Biochemist: What surface of the target does the binder cover?

Structural biologist: A long, mostly helical face of a four-helix bundle copper-binding protein from Halobacillus, with hydrophobic and aromatic side chains among charged ones. Two helices of the 82-residue minibinder lie against it.

Biochemist: The target sequence is: MANKSKDILLKKSNLLKECGDAYRYAVEVISKDSPTAEVICRSSAEICQNCAEECVDLESASSSKDPTYDMCLEYASLCEELLNYVHVTDKVKIEKTM

The starting binder is: SIEEFEKIRNKMQAHLEIIAEMAEFQDAFIEIVLNLEEEEEEEEEEEEEEEEEEEEKLIDLAWSFLLSYFSSKLRSILRSVN

In silico complex, binder last:
């Protein structure tokens, strides 16, 4: 019982680290002005959303208030903000050439 | 504007710093939890189960507090005009 509960906590902690890594990589790609920035930001948001879904699968008694799930969704929202930033900067570049 | 993009980039860096700090606290938290189980392996069977249930509740509360703390820090950056 205690070992299973700690396995779940360890997995949730690792899911949060995956979300943070996805966000960090997306920021790095943006700072390098990479042409893959949009794809990376979109993929990072999907990674965070999938991590949130994994948190649901780990909860057997399923209460709707899982702070790990909520944090994964916050990471997904942060990645969506990065994606919006990339879209806005792409629009500015297009307007300059017109 | 250039100033608006610079503020957004500053927010990105602030989020990265908070995320890095959170990862360090997550690692420390997990280490503490693993060490607690190691010390409790020798407790009596019946008391062990009751203490494990109460300990699990305390661990869950501490984990929830940790995440709430960092969620609050992340949200304060989003509301900042800096």

Each round makes a replacement in the best design so far, the baseline. What kind of evidence do we have?

Structural biologist: Both the structures and the changes in binding come from a computational model, so nothing here is measured.

Biochemist: True or false: Q26L, in the binder's first helix, strengthens predicted binding.

Structural biologist: False; it is essentially unchanged. Gln26 hydrogen-bonds to the target's Ser13, including its backbone, and rests against target Leu16. Leucine gives up those bonds but contacts the target's Leu16 and Lys17, so nonpolar packing may compensate. The baseline keeps glutamine.

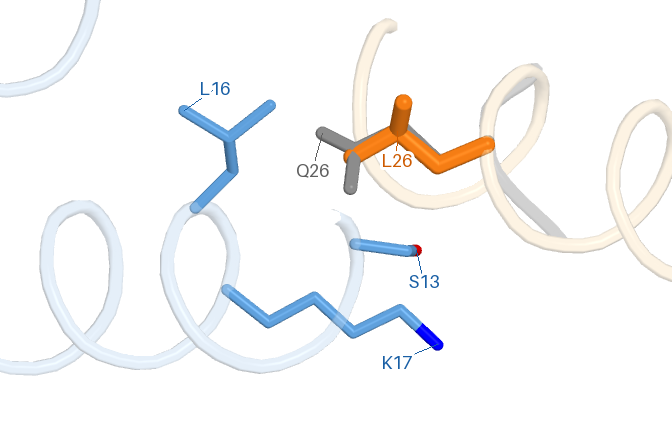
Q26L near target Ser13, Leu16 and Lys17, with the old side chain in gray, the new one in orange and target residues in blue. Here and below, any dashes link polar atoms that lie close in one sampled model; the description keeps to bonds found in a majority of the models.

Biochemist: How does M22Y, a turn earlier, change predicted binding?

Structural biologist: It erodes it severely. Met22 lies against the target's Tyr75, whereas tyrosine meets target Leu16 instead. Binder Phe70 gains contacts, but binder Glu56 loses its hydrogen bond to target Ser5. A rigid ring probably fits poorly where a flexible chain sat. Methionine stays.

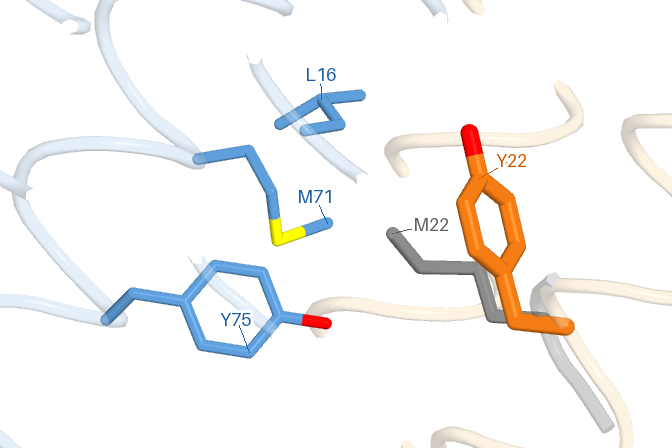
M22Y with the target's Leu16, Met71 and Tyr75.

Biochemist: What is the expected effect of E52R, in the second helix?

Structural biologist: Essentially none. Either side chain touches Ala2 at the target's N-terminus, although binder Glu56 again loses its bond to target Ser5. Charge seems to matter little at this edge, and the baseline stands.

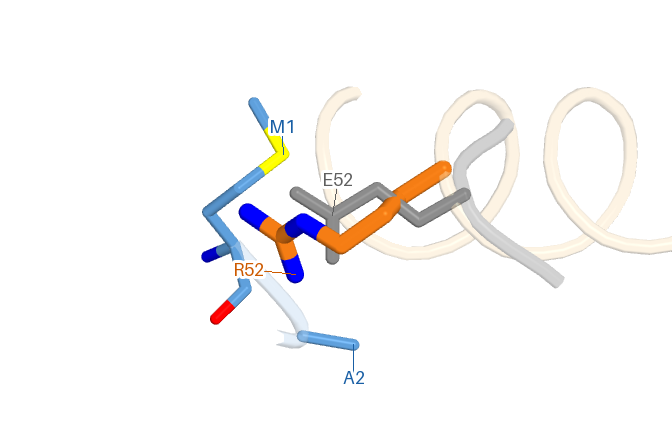
E52R beside target Met1 and Ala2.

Biochemist: Does Q26W leave predicted affinity intact?

Structural biologist: No, it drops sharply. Tryptophan contacts the target's Ser13 and Leu16 without glutamine's hydrogen bonds. Leucine managed without them too, so bulk is the likelier problem. Far along the helix, binder Phe5 and Arg9 lose their hold on target Tyr85, suggesting that the ring disturbs how the helix sits. We keep Gln26.

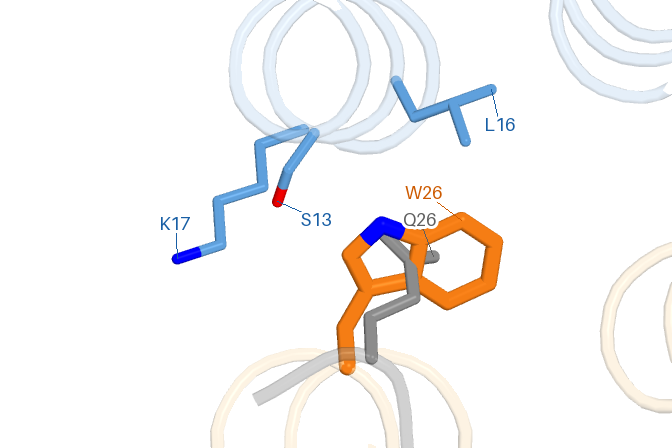
Q26W with target Ser13, Leu16 and Lys17.

Biochemist: Is binding preserved with W63L, in the second helix?

Structural biologist: No, it is predicted to be much reduced. Trp63 spans the target's Leu9, Ser13 and Leu16 and hydrogen-bonds to its Thr68. Leucine reaches only target Pro67, and contacts rearrange as far away as binder Phe5. The broad indole, with its hydrogen-bond donor, looks like an anchor, and it stays.

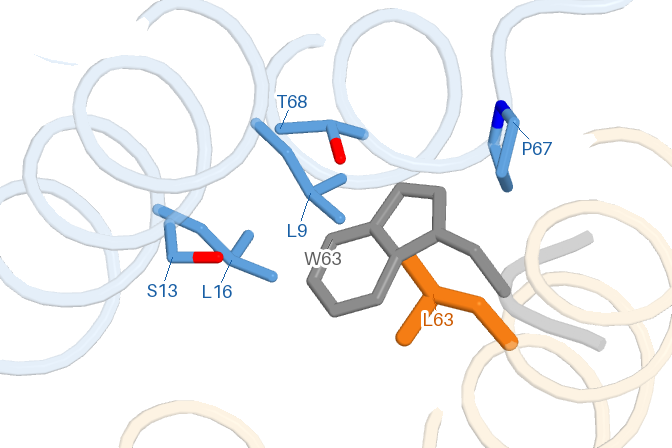
W63L among the target's Leu9, Ser13, Leu16, Pro67 and Thr68.

Biochemist: True or false: R9K, early in the first helix, strengthens predicted binding.

Structural biologist: False; it stays about level. Arg9 forms a salt bridge with the target's Asp33 and a hydrogen bond to its Tyr85, while lysine only grazes Tyr85. The contacts don't explain why so little is lost, though lysine does retain a long, positive side chain. The baseline is unchanged.

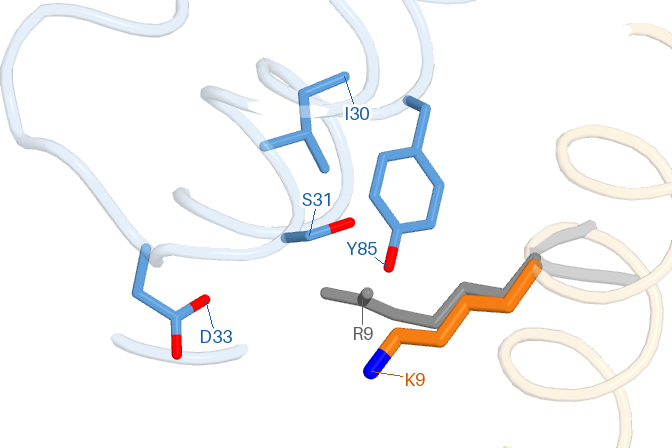
R9K near target Ile30, Ser31, Asp33 and Tyr85.

Biochemist: What does I8R, next door, do to binding?

Structural biologist: It boosts it in the prediction. Ile8 simply leans on the target's Tyr85. Arginine keeps that contact and adds a salt bridge to target Glu81, plus hydrogen bonds to the Glu81 backbone and target Asn84. Binder Arg9 also settles against Tyr85. A long stem with a charged tip seems to suit an aromatic ring bordered by polar groups. I8R joins the baseline.

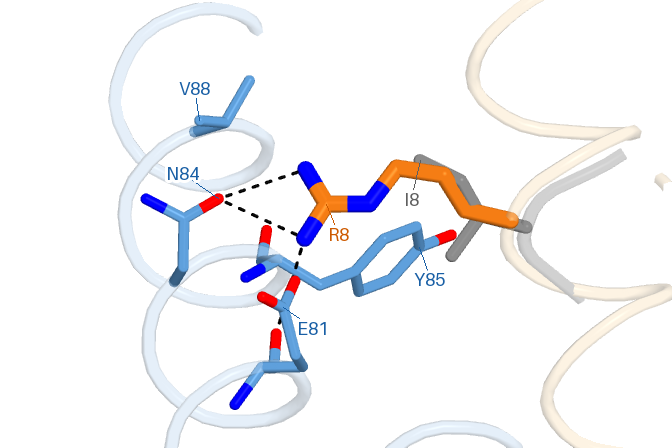
I8R with the target's Glu81, Asn84, Tyr85 and Val88.

Biochemist: What should we expect from R9L on that baseline?

Structural biologist: Weaker predicted binding. Arg9 both packs against and hydrogen-bonds to the target's Tyr85. Leucine touches target Ser31 instead, and binder Phe5 loses target Val88. Since lysine was tolerated with little Tyr85 contact, the missing length or positive charge may be the cost. Arginine remains.

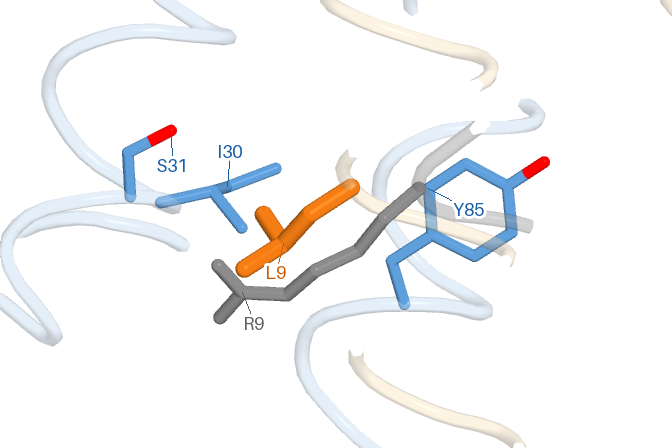
R9L beside target Ile30, Ser31 and Tyr85.

Biochemist: Does E37L, far along the first helix, leave affinity intact?

Structural biologist: No, predicted affinity falls steeply. Glu37 lies against the target's Lys6 and forms a salt bridge with it. Leucine keeps the contact but cannot pair with the charge, which probably explains the loss. A new salt bridge from binder Arg79 to target Glu81 does not rescue it, so we keep glutamate.

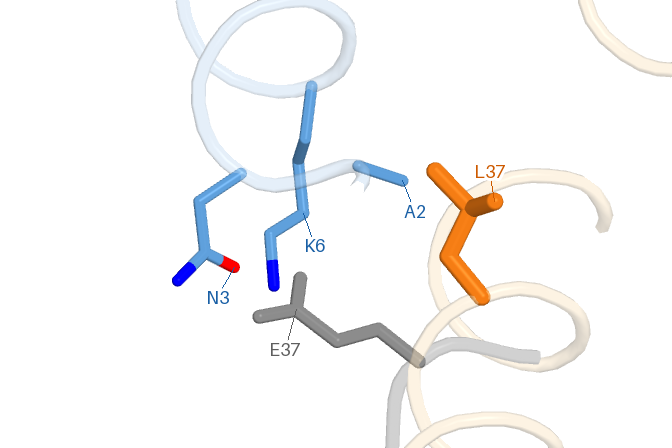
E37L near the target's Ala2, Asn3 and Lys6.

Biochemist: Is binding preserved with Q13I, in the first helix?

Structural biologist: Preserved and improved, according to the model. Gln13 hardly reaches the target's Val27, while isoleucine sits against both Val27 and target Ser31. Binder Arg9 and Met12 gain packing nearby, although binder Arg8 loses its hydrogen bonds to the target's Asn84 and Glu81 backbone. A branched hydrophobic group plausibly covers the valine better than an amide does. The baseline now carries I8R/Q13I.

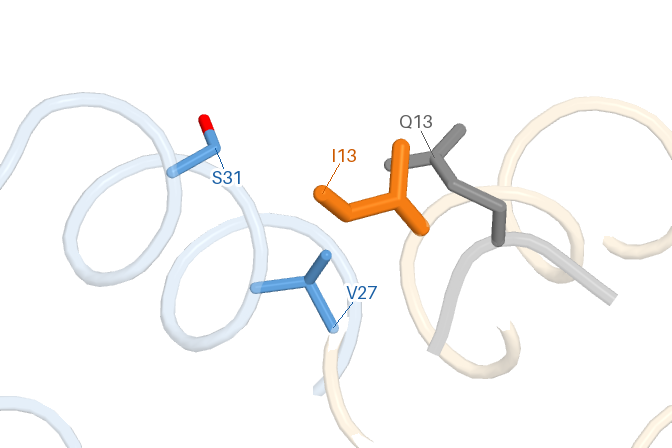
Q13I with target Val27 and Ser31.

Biochemist: True or false: F29A, also in the first helix, strengthens predicted binding.

Structural biologist: False; it gets far weaker. Phe29 covers the target's Leu9, and with alanine the model finds no reliable bound arrangement, so there are no new contacts to describe. Presumably a methyl group leaves too much of this hydrophobic patch unfilled. Phenylalanine stays.

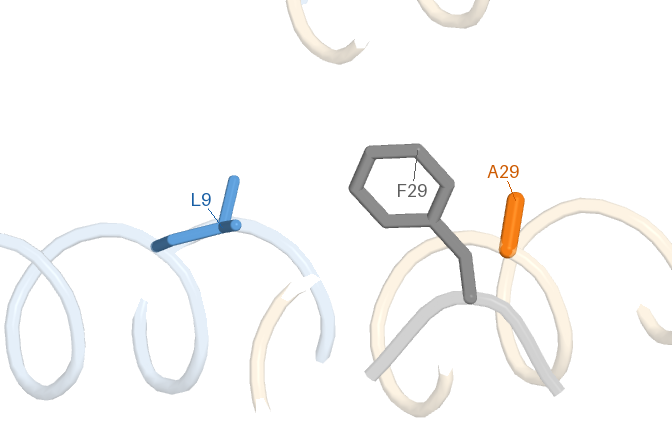
F29A beside target Leu9, with the variant laid onto the earlier design's pose.

Biochemist: How does M12F, in the same helix, change predicted binding?

Structural biologist: It leaves it about as it is. Met12 contacts the target's Tyr23, Glu81 and Leu82. Phenylalanine keeps the last two and trades Tyr23 for target Val27 and Tyr85, while binder Arg8 loses its salt bridge but gains other contacts. The site appears to accept either large hydrophobic residue. The baseline keeps methionine.

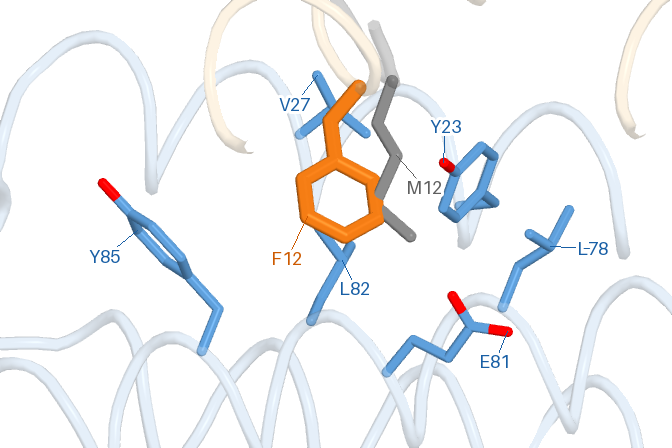
M12F among the target's Tyr23, Val27, Leu78, Glu81, Leu82 and Tyr85.

Biochemist: What is the expected effect of E37D?

Structural biologist: No real change. In the current baseline Glu37 has no persistent target contact, whereas aspartate forms a salt bridge with target Lys6. Taken with the leucine result, this suggests that an acidic residue here matters more than one particular bridge. Glutamate stays.

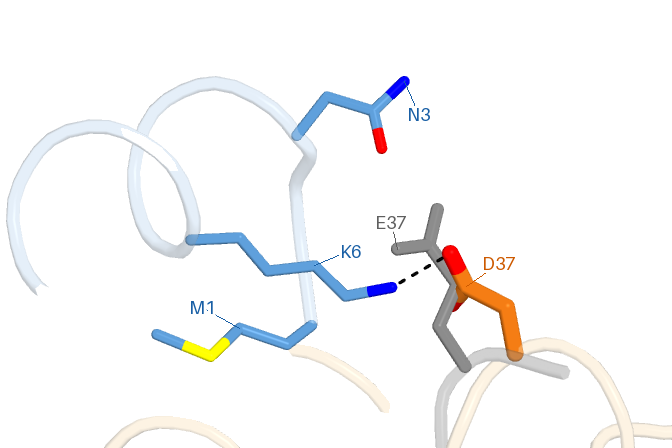
E37D near target Met1, Asn3 and Lys6.

Biochemist: Does R9Y leave predicted affinity intact?

Structural biologist: No, it drops. Arg9 now rests on the target's Ile30 and Tyr85 and hydrogen-bonds to the latter. Tyrosine instead packs against and hydrogen-bonds to target Ser31, and binder Arg8 loses its salt bridge. With lysine tolerated and both uncharged replacements worse, the position seems to prefer a flexible, positive side chain. We keep arginine.

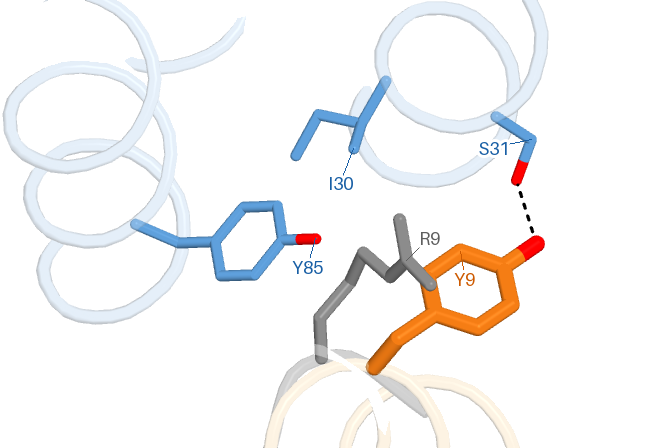
R9Y with the target's Ile30, Ser31 and Tyr85.

Biochemist: Is binding preserved with D27W, in the first helix?

Structural biologist: No, the prediction is far worse. Asp27 forms a salt bridge with the target's Lys17, and the tryptophan variant cannot be placed on the target with confidence. Lost charge, added bulk or both could be responsible. Aspartate remains.

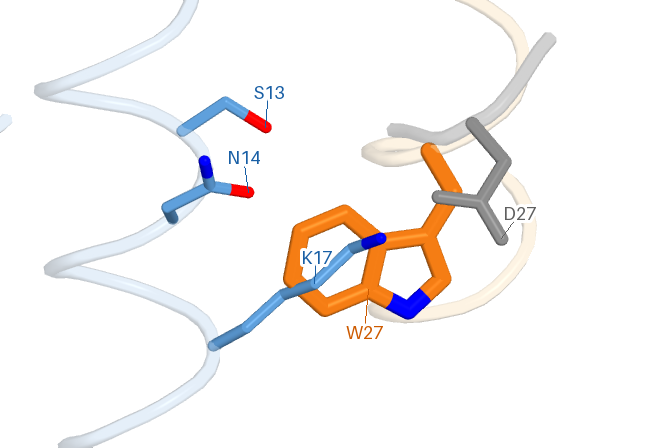
D27W near target Ser13, Asn14 and Lys17, with the variant laid onto the earlier design's pose.

Biochemist: True or false: H15F, on that helix too, strengthens predicted binding.

Structural biologist: False; it gets weaker. Both rings touch the target's Tyr23 and Leu78, but only histidine hydrogen-bonds to Tyr23. Binder Met12 also loses its Tyr23 contact, and binder Arg8 exchanges its salt bridge for other contacts. The polar ring nitrogen probably supplies what packing alone cannot, so histidine stays.

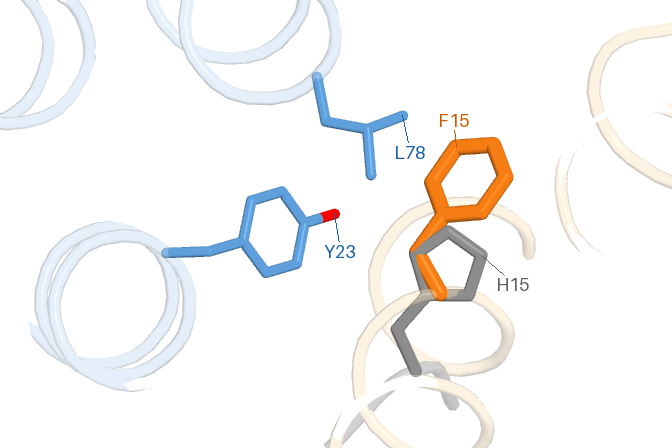
H15F beside target Tyr23 and Leu78.

Biochemist: What does F5L, near the binder's N-terminus, do to binding?

Structural biologist: It leaves predicted binding much the same. Leucine contacts the target's Tyr85 and Val88 just as phenylalanine does, while binder Arg8 and Arg9 reshuffle their polar partners. Hydrophobic cover seems sufficient without an aromatic ring. The baseline holds.

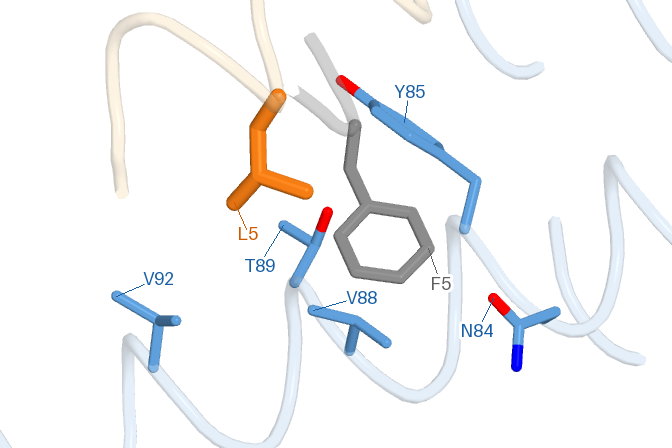
F5L with the target's Asn84, Tyr85, Val88, Thr89 and Val92.

Biochemist: What is the expected effect of W63L now that the baseline carries I8R/Q13I?

Structural biologist: It is again expected to diminish binding greatly. Trp63's packing against the target's Leu9 and Ser13 and its hydrogen bond to target Thr68 give way to a leucine contact with target Met71. The binder shifts, and its Ile19, Gln26 and Phe29 all lose contacts. The tryptophan apparently helps position both helices, and it stays.

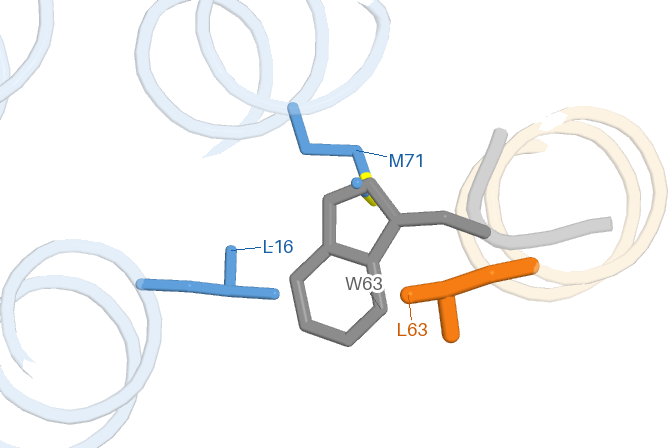
W63L near target Leu16 and Met71, with the old binder laid onto the new pose.

Biochemist: Which design comes out best overall?

Structural biologist: The I8R/Q13I variant, which is predicted to bind better than the starting design and has a confidently modelled interface.

Its sequence is: SIEEFEKRRNKMIAHLEIIAEMAEFQDAFIEIVLNLEEEEEEEEEEEEEEEEEEEEKLIDLAWSFLLSYFSSKLRSILRSVN

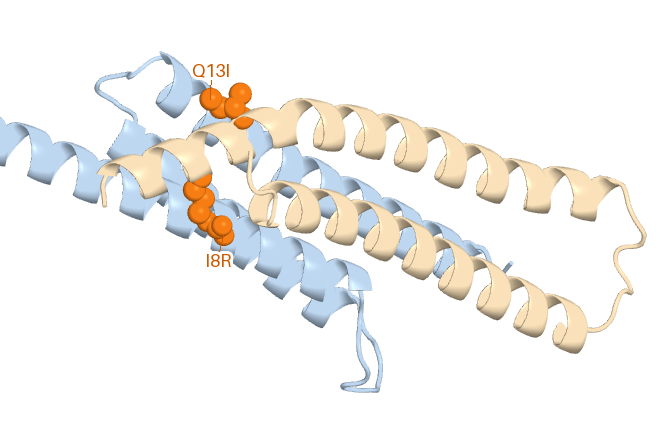
The whole final complex, with the target in pale blue, the binder in pale orange and side chains that differ from the start as orange spheres.

Biochemist: So what does this target want from a binder?

Structural biologist: The predictions favor large hydrophobic side chains around the target's Leu9, supplied by binder Phe29 and Trp63, with the tryptophan also bonding to target Thr68. Along the binder's first helix, they favor flexible Met22 against target Tyr75, isoleucine at position 13 over target Val27, and His15 as a polar partner for target Tyr23. Binder positions 5 and 12 each accept the alternative hydrophobic residue tried.

They also favor complementary charges: binder Arg8 by target Glu81, Asp27 by target Lys17, an acid at binder position 37 near target Lys6, and arginine or lysine at binder position 9. Binder position 52 tolerates either charge, and position 26 takes glutamine or leucine.

On the binder, the predictions argue against shrinking Phe29 or Trp63, putting bulky rings at positions 22, 26 or 27, removing the charge at 9 or 37, and replacing His15 with a ring that cannot make its hydrogen bond.